# Editing a nanobody against a cupin domain

An aspartate on a loop of the target, a cupin type-2 domain-containing protein, lies within reach of a run of backbone groups from the nanobody's CDR2. The site continues across neighboring strands, where aromatic side chains mix with charged ones.

Target sequence: MVKNLFSAIPAKLEQEAFNSLLEHNAVKIERIVSEGHTSPESGWYDQDLHEWVLIIQGEGHLEFEDGRIEKMKAGDHLNIPARVKHKVCWTDPNQKTIWLAVFYQD

Starting nanobody: QVQLQESGGGLVQAGGSLRLSCAASGTILLIYGAGWYRQAPGKEREFVATIKRGGSTDYADSVKGRFTISRDNAKNTVYLQMNSLKPEDTAVYYCAVSDRPRYSGEDDLQYWGQGTQVTVSS

The two are predicted to dock like this:
Amino acid sequence: MVKNLFSAIPAKLEQEAFNSLLEHNAVKIERIVSEGHTSPESGWYDQDLHEWVLIIQGEGHLEFEDGRIEKMKAGDHLNIPARVKHKVCWTDPNQKTIWLAVFYQD
Amino acid sequence: QVQLQESGGGLVQAGGSLRLSCAASGTILLIYGAGWYRQAPGKEREFVATIKRGGSTDYADSVKGRFTISRDNAKNTVYLQMNSLKPEDTAVYYCAVSDRPRYSGEDDLQYWGQGTQVTVSS
């Protein structure tokens, strides 16, 4: 059945919303919806899977442990290699930001 | 609805070994992050070990070299091999897992088991 990334988004978000779109042993595809949220609550994400991320709408900023900040808006995408520590340091509080994330292995 | 069932606990003499298992069932498709935590009476719950889907592990200093965390993805099961057990290892051991690929620590572990008692006699 055809599904739509813009549907089934809660009107009020206390924290980022995560929805699995596709899940197999070597790959997961996930929709993330933010509205002024940052993550993780403390520290850094330190996953041992690669993550390719795209912003479909809105704006979000990724901070890396080396101090680099990548400001992303609709259409922007970035690959985050496994074990590269990062966090979401800002998302636009005035709109829903929709991210598409692909987690994969070598 | 995800259910975690720990098993493999019990009574063992100091220097002995136990292997704990944590089987996940219900709506969880894949385990991405998993950990073992323990709590002795009157103490706060403490970190023991974690394993990520790609195989990365981390251990509390007090168990390094003695405990090994592992996983069997086909069985949705996480293990803790505990060797050279000491009376100080006596605690209820809890497993916890996440079905999300991102992991920043204990706060990202969504599902927790009911615990299994490990008692190490001197």

That aspartate is target D48. Numbering runs sequentially along each chain, without an antibody scheme. All structures here are models, and every verdict on binding is a prediction drawn from the modeled interface, never a measurement. Each trial edits the parent, the best binder so far, and is compared with it.

## Trial 1: R100P/S104V

In the binder's CDR3, R100 rests against target F18, and S104 against target P40 and Y45. What follows from proline and valine here?

Prediction: A large loss, with no reliable placement of the binder. Proline restricts the backbone and valine adds branching, so either might distort the loop, but their effects cannot be separated.

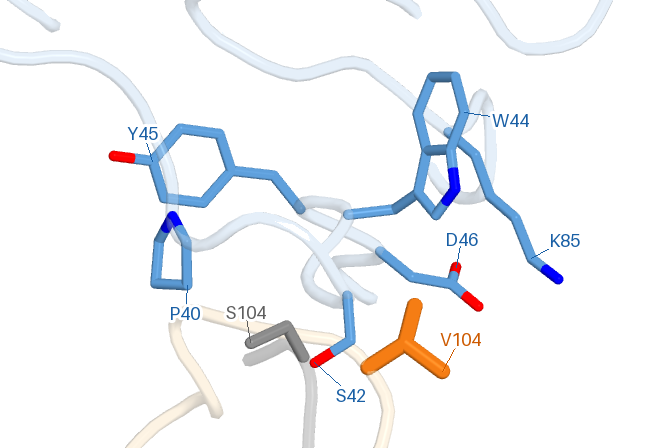
S104V beside target P40, S42, W44, Y45 and D46, with the old side chain gray, the new one orange and target residues blue. Throughout, dashed lines are the polar contacts of just the one model drawn; the text counts only contacts that most of the models share.

## Trial 2: I31V

Binder I31, in CDR1, has no persistent contact with the target. Does removing a methyl group matter?

Prediction: The edit is predicted to strengthen binding, and I31V joins the parent. Valine makes no lasting contact either, so the contacts leave this gain unexplained.

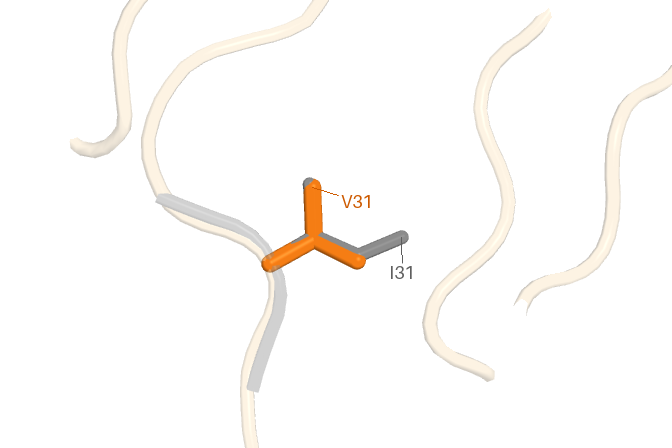
I31V, with no target residue near enough to draw.

## Trial 3: R100N

Binder R100 lies against the ring of target F18. How does the shorter, neutral asparagine compare?

Prediction: It is expected to hurt greatly. N100 loses touch with the target, and the backbone hydrogen bonds from binder D99 to target K28 and binder Y103 to target D46 disappear. Arginine's contact with F18 may help position the whole CDR3.

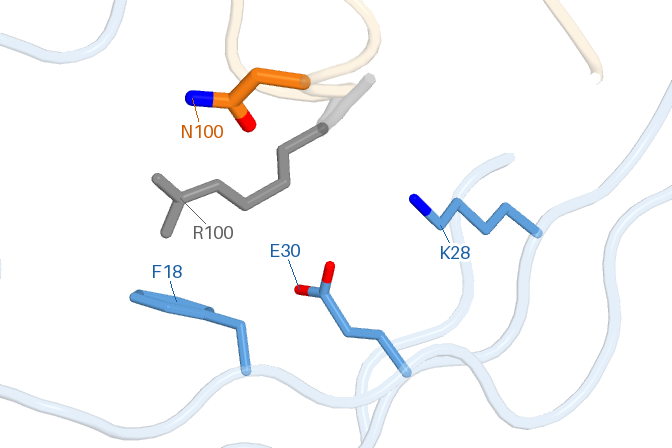
R100N with target F18, K28 and E30.

## Trial 4: R100H/R102K

Alongside the binder's R100 contact with target F18, its R102 meets target Y45 and F103 and forms a salt bridge with target E51. Can histidine and lysine stand in?

Prediction: The pair is computed to be strongly unfavorable. Yet H100 touches F18 and hydrogen-bonds to target E30, while K102 keeps the aromatic contacts and salt bridge and bonds to target H86. The backbone bond between binder Y103 and target D46 is lost, suggesting a shifted loop, though neither edit can be singled out.

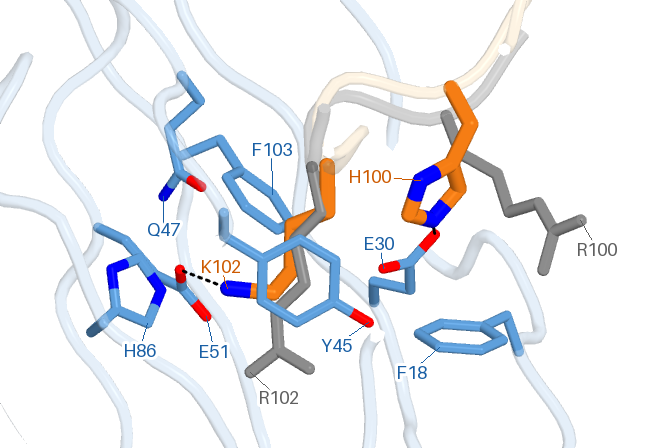
R100H/R102K among target F18, E30, Y45, E51, H86 and F103.

## Trial 5: L30I/S56N

Binder L30 touches target E23. In CDR2, S56 hydrogen-bonds to target D48 through backbone and side chain, and also to target R83. What do isoleucine and asparagine do?

Prediction: Together they are predicted to weaken binding. I30 keeps E23 and adds target N25, but N56 only grazes R83, and binder G55 loses its bond to D48. The loosened hold on D48 is a plausible cause, although L30I may contribute.

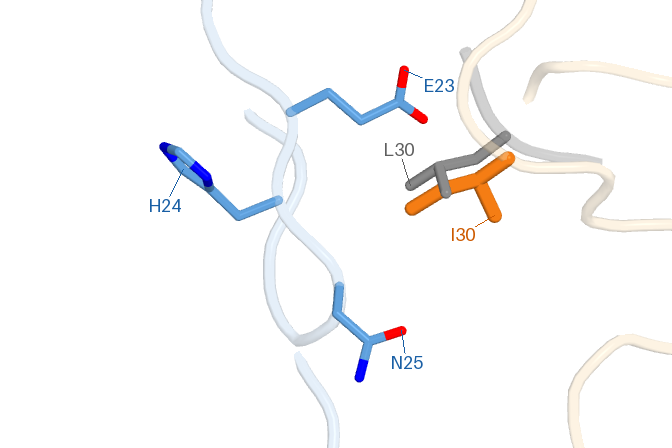
L30I near target E23, H24 and N25.

## Trial 6: S56W/Y103N

Binder S56 bonds to target D48 and R83, while binder Y103 pairs backbone to backbone with target D46. How does the complex respond to tryptophan and asparagine?

Prediction: It is predicted to be greatly destabilized, and no dependable binding arrangement emerges. Tryptophan may crowd the turn around D48, but Y103N could also be responsible.

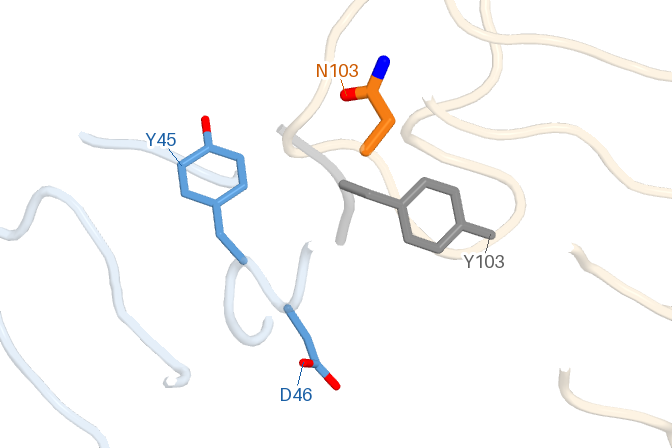
Y103N, laid onto the parent's pose, beside target Y45 and D46.

## Trial 7: S104Y

Binder S104 sits against target P40 and Y45. What happens with an aromatic ring in its place?

Prediction: A loss is predicted. Y104 finds no stable partner, and neighboring Y103 loses its backbone bond to target D46. The ring probably cannot settle where serine does.

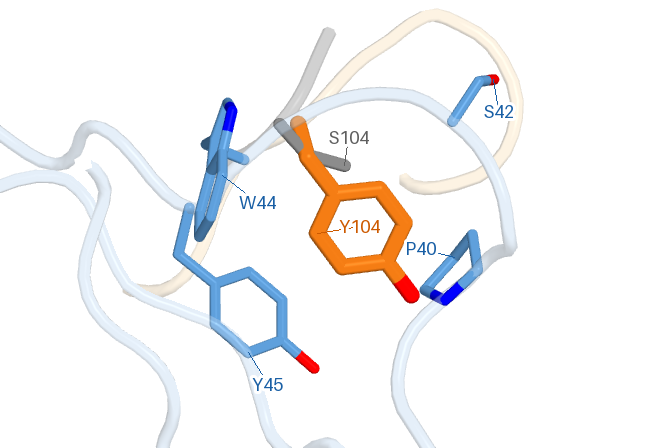
S104Y with target P40, S42, W44 and Y45.

## Trial 8: S56R

Binder S56 hydrogen-bonds to both acidic D48 and basic R83 on the target. How does a positive charge fare between them?

Prediction: This edit is expected to hurt. R56 forms salt bridges with target D46 and D48, but approaches the like-charged R83 and gives up serine's backbone bond to D48. Binder K52 also loses its bridge to D46, so arginine seems to displace existing interactions as it makes its own.

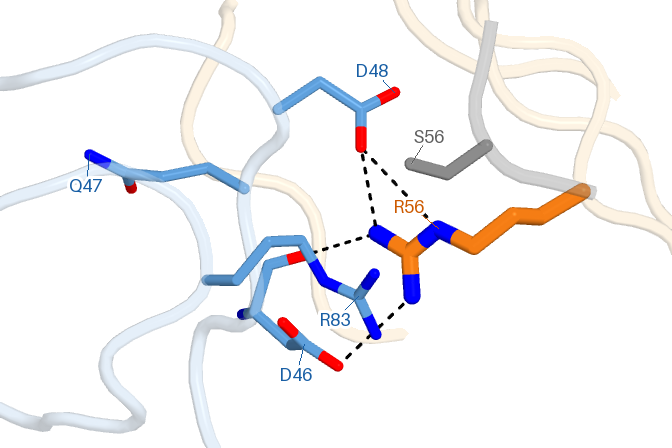
S56R beside target D46, Q47, D48 and R83.

## Trial 9: Y32E

In CDR1, binder Y32 hydrogen-bonds to target E23 and lies against target K28 and L49. What does glutamate make of these neighbors?

Prediction: Binding is predicted to weaken sharply. E32 retains none of those interactions and puts a negative charge near E23. Repulsion and the missing ring probably both count.

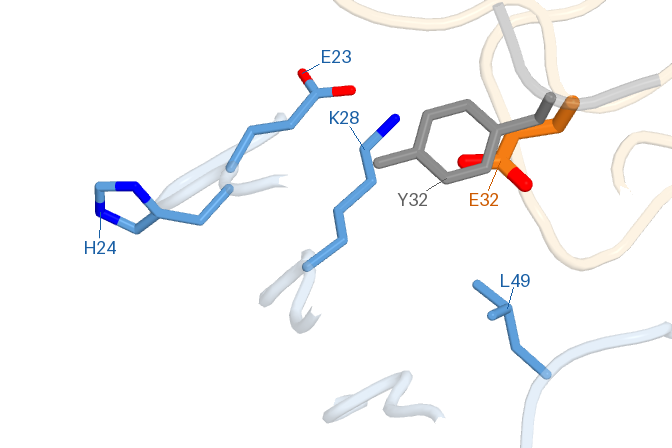
Y32E near target E23, H24, K28 and L49.

## Trial 10: R102I

Binder R102 combines contact with target Y45 and F103 with a salt bridge to target E51. How does a purely hydrophobic side chain do?

Prediction: Isoleucine is computed to be unfavorable. The binder adopts a different pose, in which I102 just brushes target W44, Y45 and D46. Arginine's reach and charge likely help fix the orientation.

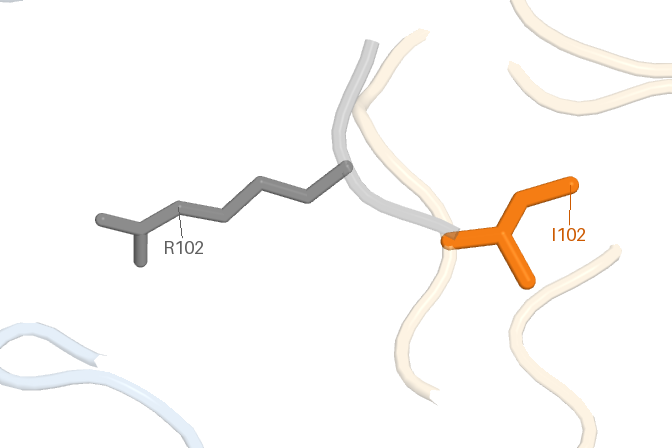
R102I, with the parent laid onto the new pose and no target residue near enough to draw.

## Trial 11: S104R

Binder S104 contacts target P40 and Y45. What is the effect of a long, flexible replacement?

Prediction: The edit is predicted to destabilize the complex. R104 keeps both contacts, adds target G43 and W44, and bonds to the backbone of target S42. These contacts do not explain the loss, though tyrosine's result also suggests that bulk is costly here.

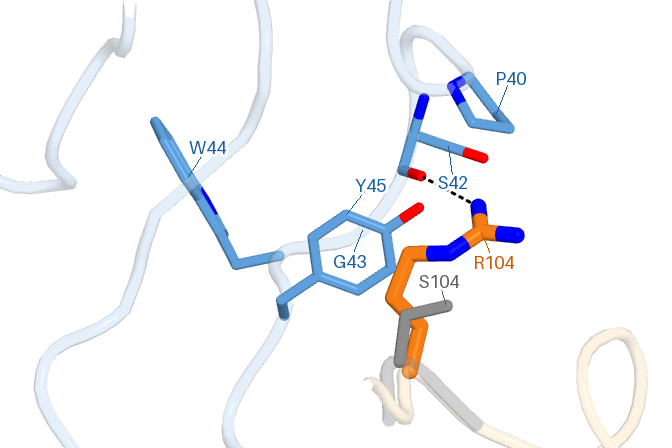
S104R along target P40, S42, G43, W44 and Y45.

## Trial 12: K52R

In CDR2, binder K52 forms a salt bridge and a hydrogen bond with target D46, touches target D48 and lies near target R83. Does the kind of positive side chain matter?

Prediction: Arginine brings a predicted gain, and K52R is carried forward. R52 keeps the D46 bonds and spreads across target D46, Q47, D48 and R83, while binder Y103 gains contact with Q47. The broad guanidinium group probably fits this loop better, despite the nearby positive charge and the loss of binder S56's bond to R83.

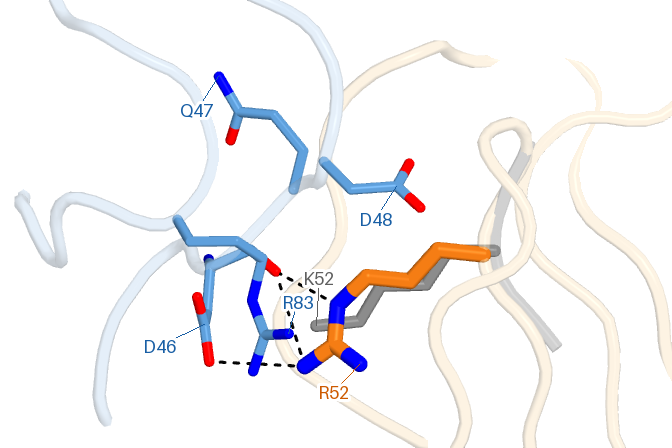
K52R against target D46, Q47, D48 and R83.

## Trial 13: G54S/Y103H

Binder G54 bonds through its backbone to target D48. Binder Y103 bonds to the backbone of target D46 and touches target Q47. What do serine and histidine change?

Prediction: The combination is expected to hurt. H103 preserves tyrosine's contacts, and S54 adds a side-chain bond to D48, but binder G55 loses its own bond there. Serine may reshape the turn, although this trial alone cannot assign the loss.

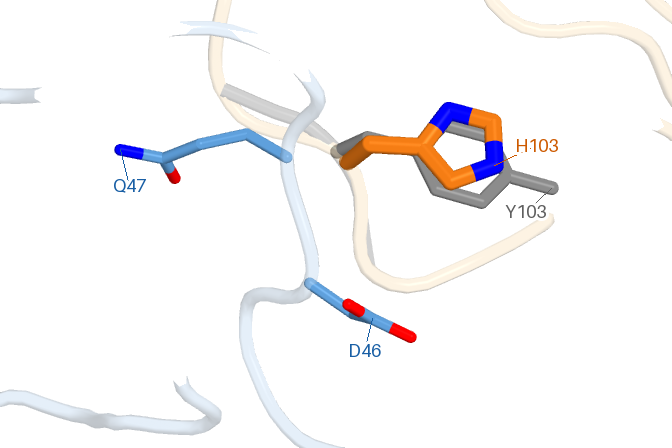
Y103H beside target D46 and Q47.

## Trial 14: G54S/S104A

Binder G54 bonds to target D48, and binder S104 rests against target P40 and Y45. What if the first gains a hydroxyl-bearing side chain and the second loses its hydroxyl?

Prediction: The predicted loss is large. S54 again adds a bond to D48 as binder G55's disappears, and A104 trades P40 for target W44. The deeper loss than in trial 13 suggests that alanine has a cost of its own.

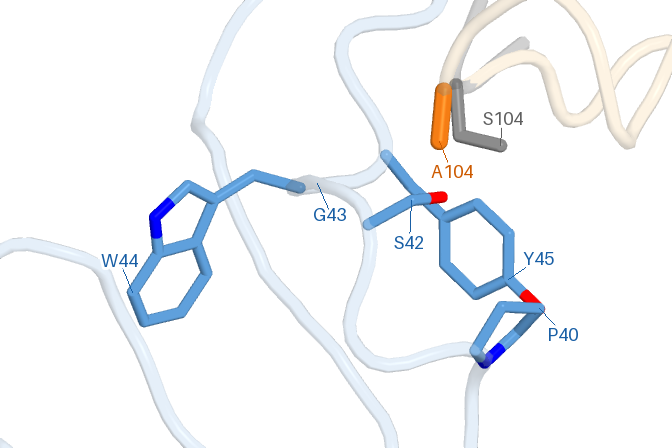
S104A with target P40, S42, G43, W44 and Y45.

## Trial 15: Y103H

Binder Y103 pairs with the backbone of target D46 and touches target Q47. What does histidine do by itself?

Prediction: Binding is predicted to stay about the same, and the parent keeps tyrosine. H103 retains both interactions, as suits a position that bonds through its backbone. This points to G54S as the likelier source of the loss in trial 13.

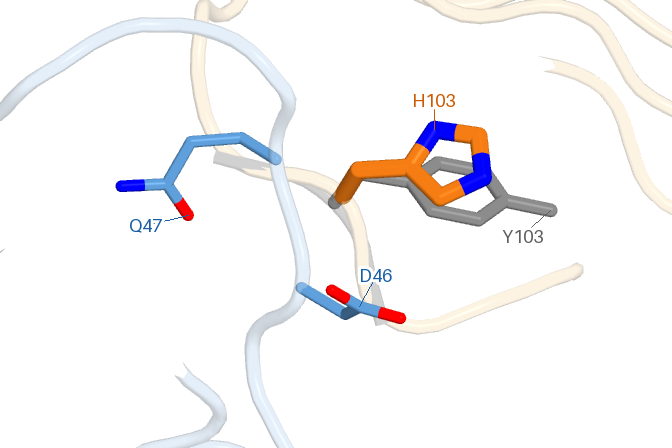
Y103H on its own, next to target D46 and Q47.

## Trial 16: S56R/S104A

Binder S56 now bonds only to target D48, and binder S104 still meets target P40 and Y45. How do arginine and alanine fare with binder R52 present?

Prediction: They are computed to be strongly unfavorable. R56 bridges to target D46 and D48 close to target R83, while R52 loses its D46 salt bridge. A104 leaves P40 for target G43 and W44. Competition for D46 and a shifted CDR3 may both contribute.

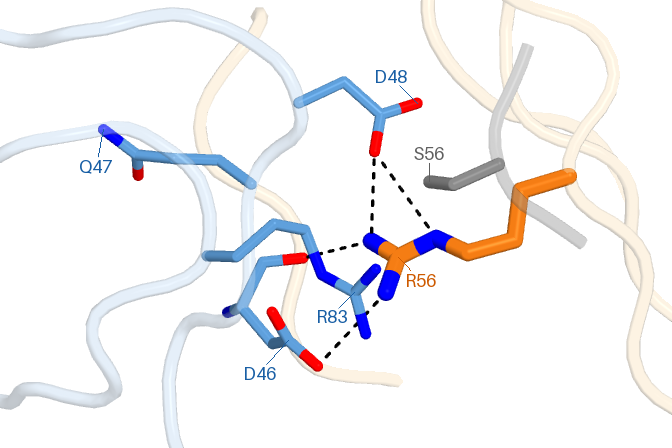
S56R with target D46, Q47, D48 and R83.

## Trial 17: D107N

In CDR3, binder D107 hydrogen-bonds to target S42 but sits near the like-charged target E41. What does removing its charge do?

Prediction: No real change is expected, so the parent stands. N107 only skims E41 and S42. Relief from repulsion may be offset by the lost hydrogen bond.

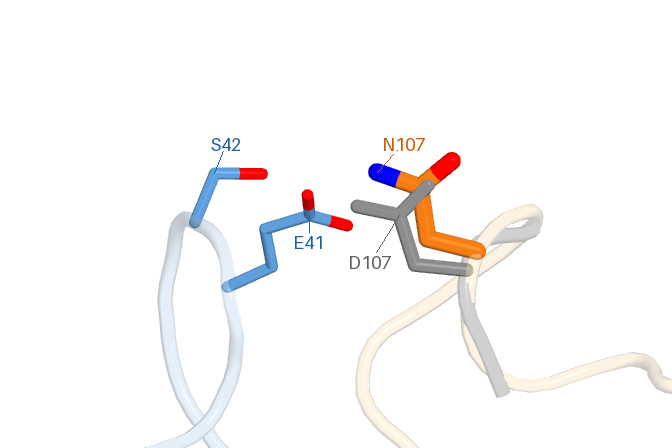
D107N near target E41 and S42.

## Trial 18: L29R/D107N

In CDR1, binder L29 touches target E23, while binder D107 lies by target E41 and S42. What results from pairing arginine with asparagine?

Prediction: The pair is predicted to stabilize the complex, and both edits enter the parent. R29 keeps the E23 contact and adds a hydrogen bond to its backbone, while N107 again makes only glancing contact. Since D107N alone is neutral, L29R probably supplies the gain, placing a hydrogen-bond donor beside an acidic residue.

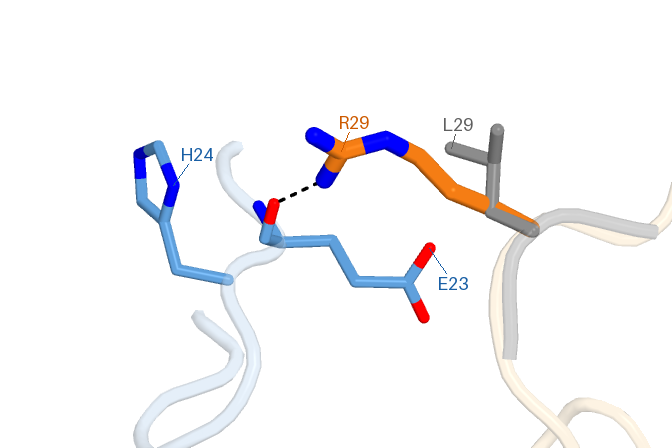
L29R beside target E23 and H24.

## Trial 19: R100N

Binder R100 still rests against target F18. How does asparagine fare in the updated parent?

Prediction: It is predicted to weaken binding, though less severely than in trial 3. N100 again has no lasting contact, and binder D99 loses its backbone bond to target K28. New bonding between binder S104 and target D46 may partly compensate.

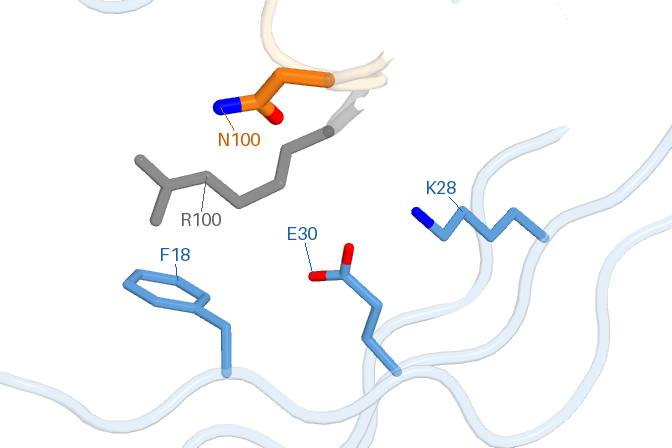
R100N in the updated parent, with target F18, K28 and E30.

## What the target wants

The best design carries L29R/I31V/K52R/D107N and is predicted to bind far better than the starting nanobody, with a confidently modeled interface.

Final nanobody: QVQLQESGGGLVQAGGSLRLSCAASGTIRLVYGAGWYRQAPGKEREFVATIRRGGSTDYADSVKGRFTISRDNAKNTVYLQMNSLKPEDTAVYYCAVSDRPRYSGENDLQYWGQGTQVTVSS

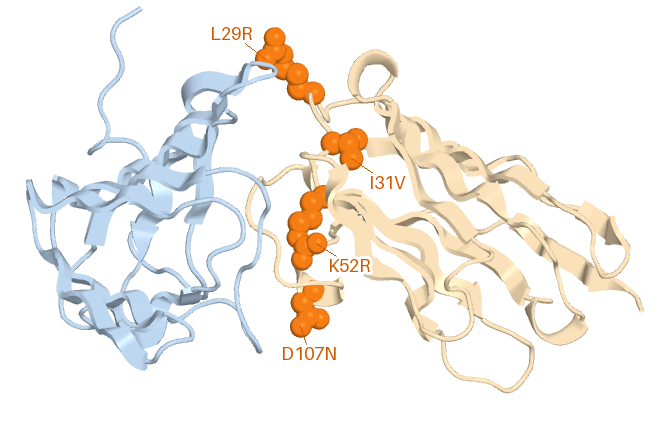
The final complex, with the target pale blue, the binder pale orange and side chains that differ from the start as orange spheres.

Around target D46 and D48, the predictions favor arginine at binder 52 and a compact G54, G55, S56 turn whose backbone bonds to D48. Every variant that alters this turn loses ground, even with added hydrogen bonds or salt bridges.

In the binder's CDR3, they favor R100 against target F18, and R102 reaching target E30 and E51 amid target I32, Y45 and F103. Position 103 supplies a backbone bond to target D46 and accepts tyrosine or histidine. Serine is preferred at 104, beside target P40 and Y45, while 107 takes aspartate or asparagine.

In the binder's CDR1, they favor tyrosine at 32 and arginine at 29, both bonding to target E23, and valine at 31 for reasons the contacts do not reveal.

The predictions argue against negative charge at binder 32, bulk at 56 or 104, and shortening the arginines at 100 and 102. On this target, new contacts seem to pay only when the existing backbone hydrogen bonds survive.